Side-chain preferences of a minibinder against the DNA/RNA-binding protein Alba

Target, Alba: MAAKQKGKGSEEKSSSTENMVFVGKKPTMSYVLACVMQLSQGANEVRVVARGRAISKAVDVVEIVRQRFMPDSVKLGEIKIGTEIIGSGDDQRNVSTIEIELKKV

Starting binder, 94 residues: SYADRLMELLESGAYKELAEFLVAIYDSVEASIELAEELEAASKEEQKRYKDKLEEALRELERMGKYKQAEEIVRILIKLLEVIIEAKEAAENN

A model of the two together, with the target as the first chain:
Amino acid sequence: MAAKQKGKGSEEKSSSTENMVFVGKKPTMSYVLACVMQLSQGANEVRVVARGRAISKAVDVVEIVRQRFMPDSVKLGEIKIGTEIIGSGDDQRNVSTIEIELKKV
Amino acid sequence: SYADRLMELLESGAYKELAEFLVAIYDSVEASIELAEELEAASKEEQKRYKDKLEEALRELERMGKYKQAEEIVRILIKLLEVIIEAKEAAENN
Repeated sequence: MAAKQKGKGSEEKSSSTENMVFVGKKPTMSYVLACVMQLSQGANEVRVVARGRAISKAVDVVEIVRQRFMPDSVKLGEIKIGTEIIGSGDDQRNVSTIEIELKKV
Repeated sequence: SYADRLMELLESGAYKELAEFLVAIYDSVEASIELAEELEAASKEEQKRYKDKLEEALRELERMGKYKQAEEIVRILIKLLEVIIEAKEAAENN
């Protein structure tokens, strides 16, 4: 069951892109609903991922999930920060990243 | 739109079809994001109408007792609308 097929739906894929919510420009509550829906459907964890200016929104998303939607059933898990190089050639630049884990209790 | 389909099912009282629709939304991150965006873009008056209809649907789903997953999703959507409406009302008072 530990198939390493990135992009396929399996329990082990949760370590790649499945059960991930990539925070972008849509309203904060859009990402909140996605997180809550994933956790309610039986996922044991969701990872909220953002970079650059979206990092603040990702923290907002996580906190609304924890405080307003699932206060007794979800806890904060591992938080990872880092740097990603984006662009190509002479237009490469460093962008800060965050990955926040929400876990079912 | 997902919100239009939601209201159509709520208004018609087609609760079996509503439950199926909600489970399909539940299973898709992209659909969940889009539905929430559409609900947030609605006017406050429309948001209250969605919430009232969802509360009505919840009572009926509970009475039927067959659609526990849909009951949970409806509770989540009611809460989402509560948070959205609260934020709008706070902004209006400031």

The site on Alba was mostly helical, with a hydrophobic strip formed by Met29, Leu33, Ala34, Val36, Met37 and Phe69. Around it lay Lys26, Pro27 and Ser30 at one end, Gln38, Ser40 and Gln41 at the other, and Arg68 to the side. The starting binder met this surface with helices 2, 3 and 5.

All structures and binding effects described here were computed, not measured. Each candidate was built on and compared with the template, meaning the best design up to that point.

1. As a result of p.Leu77Phe/p.Lys79Trp, predicted affinity fell sharply. In the template, binder Leu77 had rested against target Leu33 and Met37, and binder Lys79 against target Phe69, near the like charge of Arg68. The candidate could not be placed reliably, so its contacts were unknown. The bulky rings may have crowded the interface, but neither could be blamed individually.

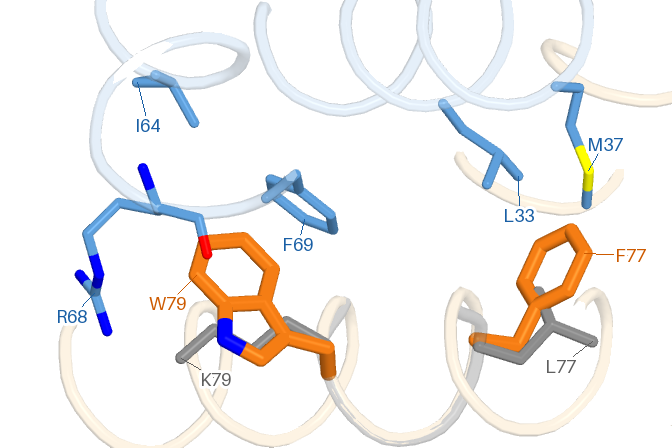
Substitutions p.Leu77Phe/p.Lys79Trp laid onto the template's pose near target Leu33, Met37, Arg68 and Phe69, with old side chains gray, new ones orange and target residues blue. The close-ups each come from a single predicted structure, whose polar contacts are dashed; the text goes by what most predictions agree on, which may be fewer bonds.

2. For p.Glu86Asp, the affinity prediction pointed down. Binder Glu86 had formed a salt bridge with target Arg68, whereas Asp86 only grazed it. Aspartate keeps the charge but is one methylene shorter, so the loss probably came down to reach.

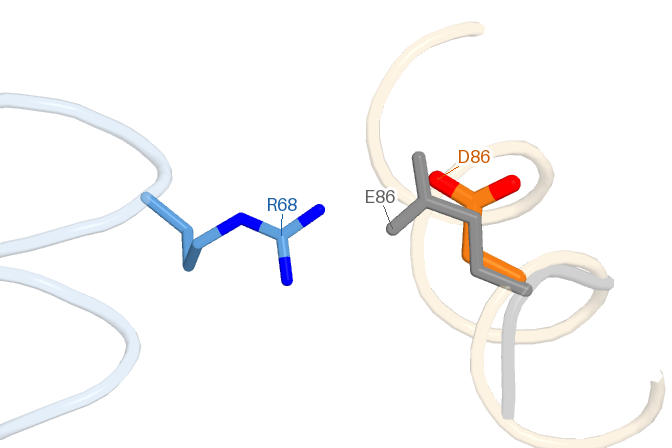
Substitution p.Glu86Asp beside target Arg68.

3. The pair p.Asp27Gly/p.Ala42Lys made predicted binding stronger, and this candidate became the template. Binder Asp27, in helix 2, had only brushed target Gln41, and Gly27 made no lasting contact. Binder loop position 42 had no consistent target partner before or after, while binder Glu40 lost touch with target Met29. These contacts did not explain the gain, and neither substitution was tested alone.

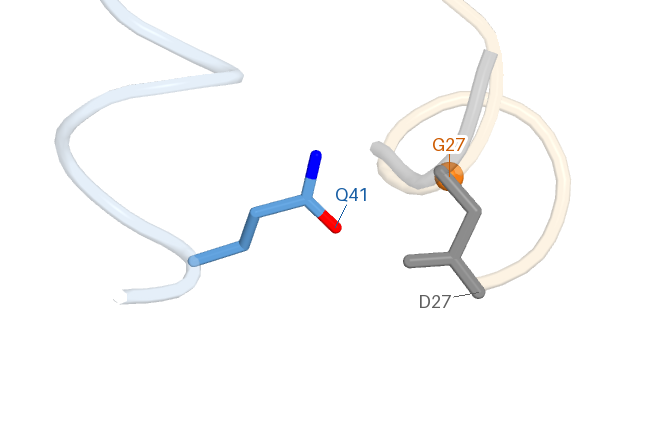
Substitution p.Asp27Gly beside target Gln41.

4. With p.Ser32Glu, predicted affinity dropped steeply. Binder Ser32, in helix 3, had lightly touched target Leu33, Ala34 and Met37, and Glu32 pressed more fully against Ala34 and Met37. Closer contact was no help, plausibly because a carboxylate had to shed water against a nonpolar surface with no countercharge.

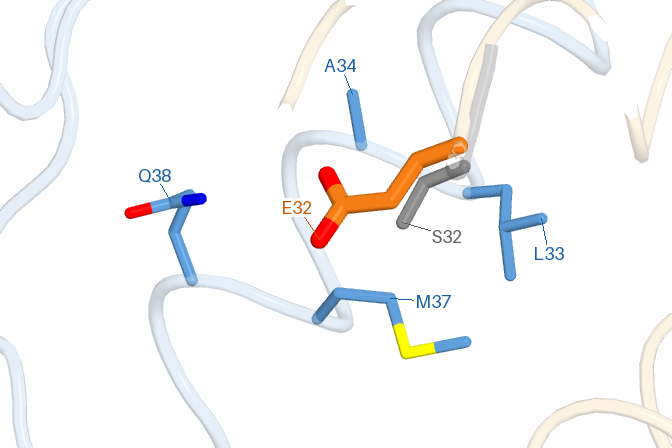
Substitution p.Ser32Glu among target Leu33, Ala34, Met37 and Gln38.

5. For p.Ile84Leu, computed affinity came out about flat, and the template kept Ile84. Either side chain at this helix 5 position lay against target Met29, and the candidate also gained contact between binder Leu77 and target Met37. The spot seemed to accept either shape of aliphatic group.

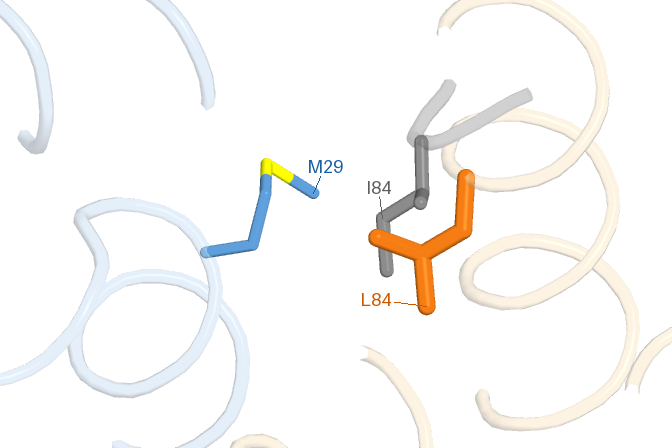
Substitution p.Ile84Leu beside target Met29.

6. The substitution p.Leu80Ile made modelled binding much weaker. Binder Leu80, in helix 5, had spanned target Met29, Leu33 and Phe69, but Ile80 no longer reached Met29. Next door, binder Lys79 traded its closeness to the charge of target Arg68 for a hydrogen bond to that residue's backbone, without rescuing the candidate. Branching nearer the backbone probably spoiled a close hydrophobic fit.

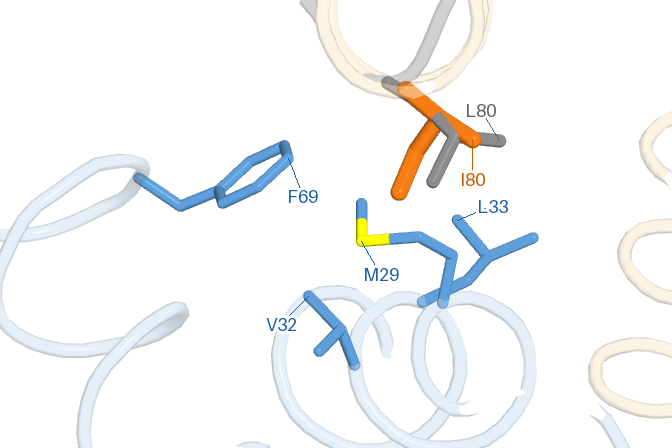
Substitution p.Leu80Ile among target Met29, Val32, Leu33 and Phe69.

7. As a result of p.Glu40Phe/p.Ile76Gln, expected affinity decreased greatly. Binder position 40, in helix 3, stayed against target Pro27. In helix 5, binder Gln76 kept the isoleucine's contact with target Val36 but lost Met37, and the backbone hydrogen bond between binder Ile33 and target Ser30 also disappeared. An amide on the hydrophobic strip was a plausible cost, though its effect could not be separated from the phenylalanine's.

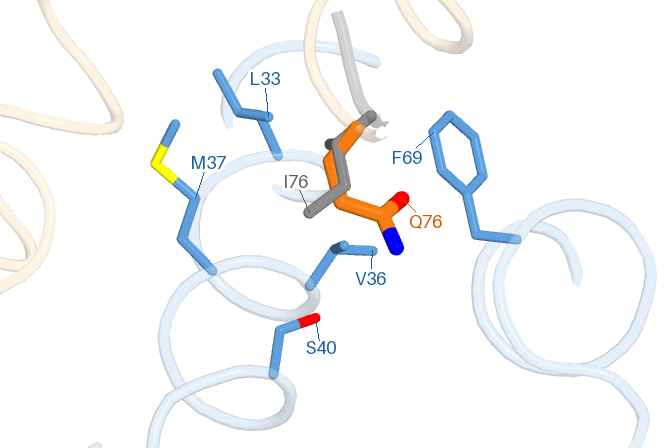
Substitution p.Ile76Gln among target Leu33, Val36, Met37, Ser40 and Phe69.

8. For p.Val29Leu, predicted affinity went down. Binder Val29, in helix 3, had sat against target Gln38, whereas Leu29 leaned on target Ala34 instead. Hydrophobic character was preserved, which suggested that valine's compact shape suited this edge of the site better.

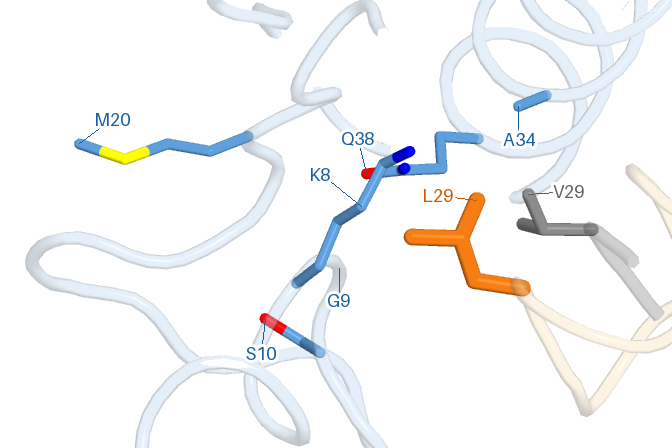
Substitution p.Val29Leu with target residues including Met20, Ala34 and Gln38.

9. The substitution p.Ile76His made predicted binding weaker. Binder Ile76 had touched target Val36 and Met37, while His76 kept Val36, let go of Met37 and hydrogen-bonded to target Ser40. The new bond apparently did not repay the cost of putting a polar ring where an aliphatic group had been.

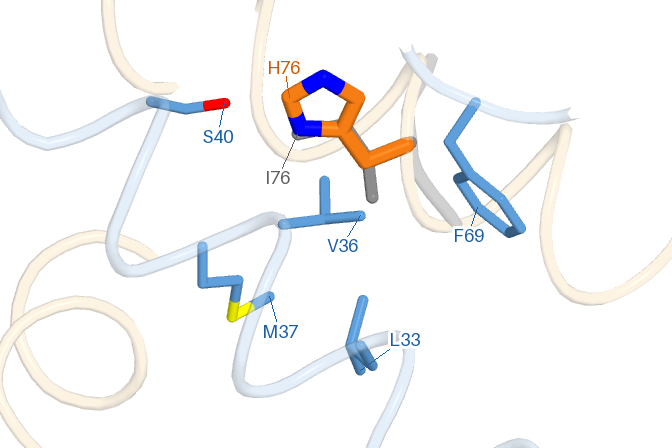
Substitution p.Ile76His among target Leu33, Val36, Met37, Ser40 and Phe69.

10. With p.Val29Asp/p.Ile76Thr, computed affinity fell a long way. No dependable bound arrangement emerged, so the fate of binder Val29's contact with target Gln38, and of binder Ile76's with target Val36 and Met37, was unknown. Making both helices more polar at once may have removed too much hydrophobic surface, with each substitution's share unresolved.

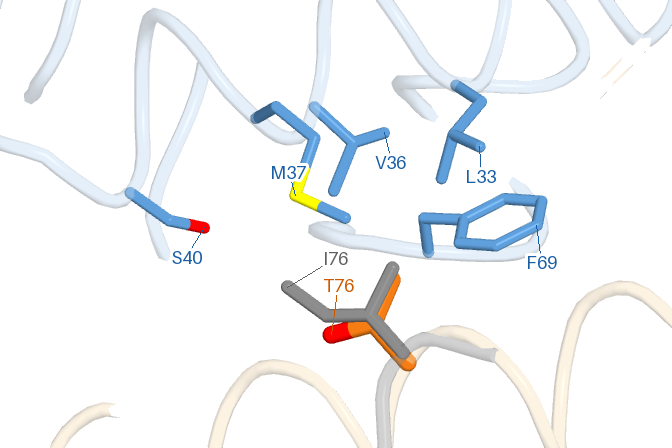
Substitution p.Ile76Thr laid onto the template's pose near target Leu33, Val36, Met37, Ser40 and Phe69.

11. For p.Glu37Lys, the affinity prediction pointed sharply down. Binder Glu37, in helix 3, had lain along target Lys26 and Pro27 and formed a salt bridge with Lys26. Lys37 retained target Pro27 and the backbone hydrogen bond to Ser30 but lost Lys26 entirely, and binder Ile76 slipped off target Met37. Repulsion between the two lysines was a likely contributor.

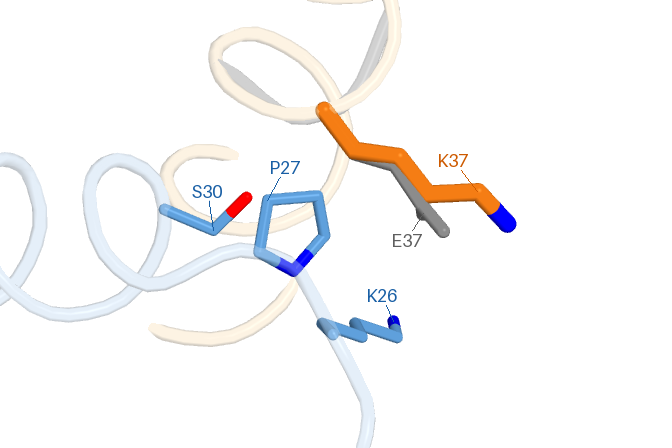
Substitution p.Glu37Lys near target Lys26, Pro27 and Ser30.

12. The substitution p.Val29Asn weakened modelled binding. The binder adopted a different pose, in which Asn29 had no stable partner to replace valine's contact with target Gln38. Together with the leucine result, this suggested that a small nonpolar side chain here helped seat the binder.

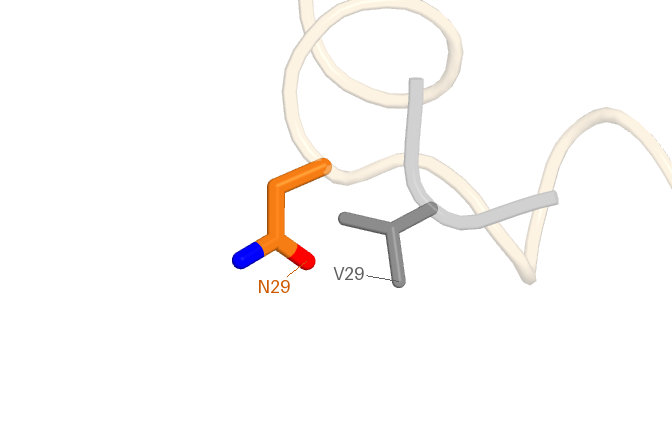
Substitution p.Val29Asn with the old binder laid onto the new pose and no target residue near enough to draw.

13. As a result of p.Gly27Tyr, predicted affinity increased, and the tyrosine joined the template. Binder Gly27 had offered the target nothing steady, whereas Tyr27 settled against target Gln41. Binder Ile76 lost its contact with target Met37, evidently an affordable loss here. The added surface probably helped, and replacing glycine may also have steadied helix 2.

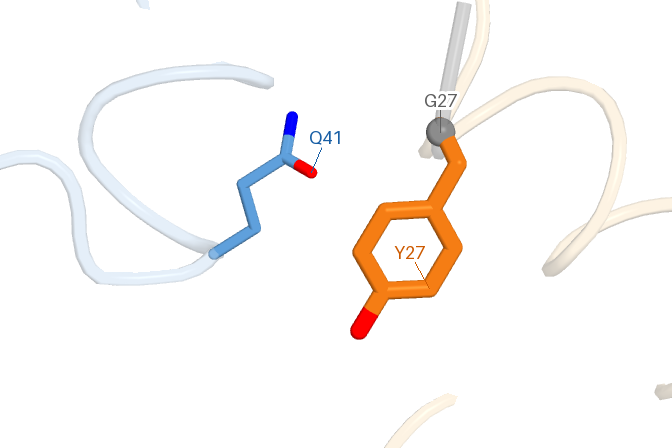
Substitution p.Gly27Tyr beside target Gln41.

14. For p.Ser32Ala, computed affinity came out lower. Binder Ser32 and Ala32 both touched target Leu33, so the contacts left the result unexplained. The hydroxyl may have mattered locally, although no hydrogen bond from it to the target was seen.

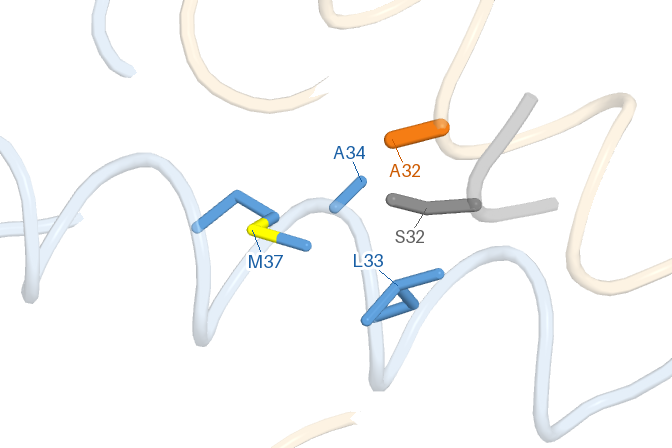
Substitution p.Ser32Ala near target Leu33, Ala34 and Met37.

15. The pair p.Tyr27Leu/p.Ile33Thr made predicted binding weaker. Binder Leu27 only skimmed target Gln41, where the tyrosine had rested. Binder Ile33, in helix 3, had covered target Lys26, Ser30, Tyr31 and Ala34, whereas Thr33 lay against Ser30 alone, keeping the backbone hydrogen bond there and adding a hydrogen bond to Lys26. Binder Glu37 lost its salt bridge to target Lys26 and binder Glu40 left target Pro27, though binder Ile76 regained target Met37. Reduced nonpolar coverage at either substituted position could have been responsible.

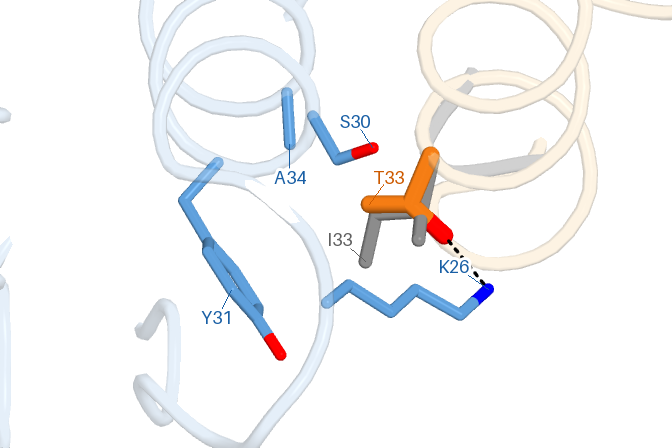
Substitution p.Ile33Thr among target Lys26, Ser30, Tyr31 and Ala34.

16. With p.Tyr26Gln, predicted affinity rose, and this candidate became the template. Binder Tyr26, in helix 2, had lain across target Met37, Ser40 and Gln41, hydrogen-bonding to the backbone of the latter two. Gln26 stayed against Met37 and Gln41, with a hydrogen bond to Ser40 and a backbone hydrogen bond to target Gln38, while binder Ser32 lost contact with target Leu33. A slimmer, flexible amide may have matched this polar rim better than the ring did.

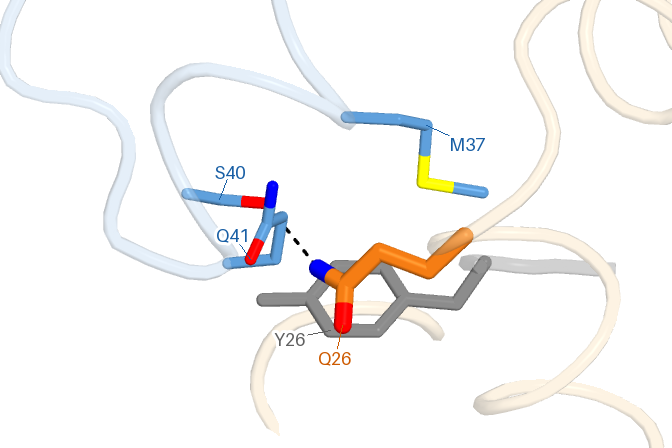
Substitution p.Tyr26Gln near target Met37, Ser40 and Gln41.

17. For p.Glu37Asn, the affinity prediction was essentially flat, so the template kept Glu37. Binder Asn37 gave up the salt bridge with target Lys26 and the contact with Pro27, but still touched Lys26 and held the backbone hydrogen bond to target Ser30. This implied that the earlier lysine had suffered more from its positive charge or length than from the missing salt bridge.

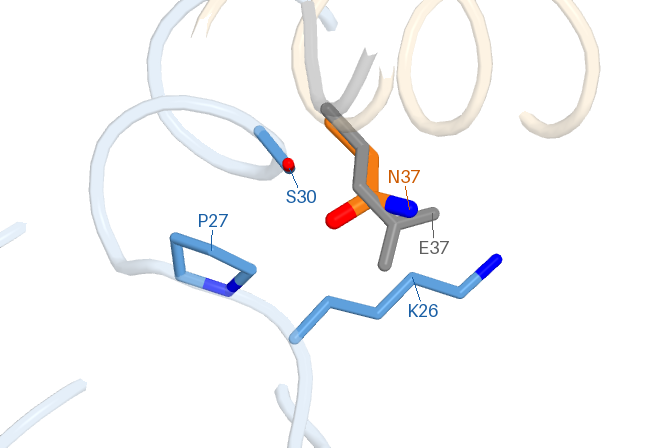
Substitution p.Glu37Asn near target Lys26, Pro27 and Ser30.

The best design overall was candidate 16. It carried p.Tyr26Gln/p.Asp27Tyr/p.Ala42Lys relative to the start, had a confidently modelled interface, and was predicted to bind far better than the starting binder.

Final binder: SYADRLMELLESGAYKELAEFLVAIQYSVEASIELAEELEAKSKEEQKRYKDKLEEALRELERMGKYKQAEEIVRILIKLLEVIIEAKEAAENN

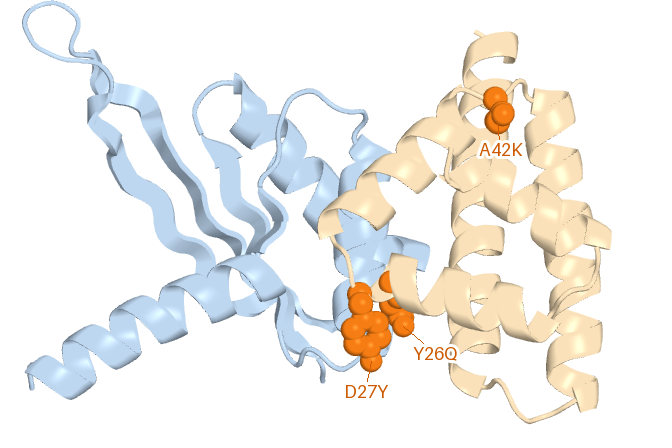
The whole final complex, with the target pale blue, the binder pale orange and the side chains that differ from the start as orange spheres.

For this face of Alba, the predictions favored a closely fitted aliphatic center. Binder Leu80, against target Met29, Leu33 and Phe69, was sensitive even to an isomer swap, and binder position 76, against target Val36, did better with isoleucine than with histidine. Binder Ile33 and Leu77 also lay in this center, but were changed only in pairs, so the case for them was less direct. Position 84 accepted isoleucine or leucine. Along helix 3, the predictions preferred compact residues, specifically valine at 29 and serine at 32.

At the rim, they favored binder Gln26 hydrogen-bonding around target Gln38 and Ser40, binder Tyr27 against target Gln41, and a glutamate at binder position 86 long enough to reach target Arg68. Opposite target Lys26, binder position 37 could be glutamate or neutral asparagine. Binder Lys42 was carried along without a demonstrated role. The predictions argued against a positive charge at 37, a long acidic side chain at 32, polar replacements at 29 or 76, and bulky aromatics at 77 and 79 together.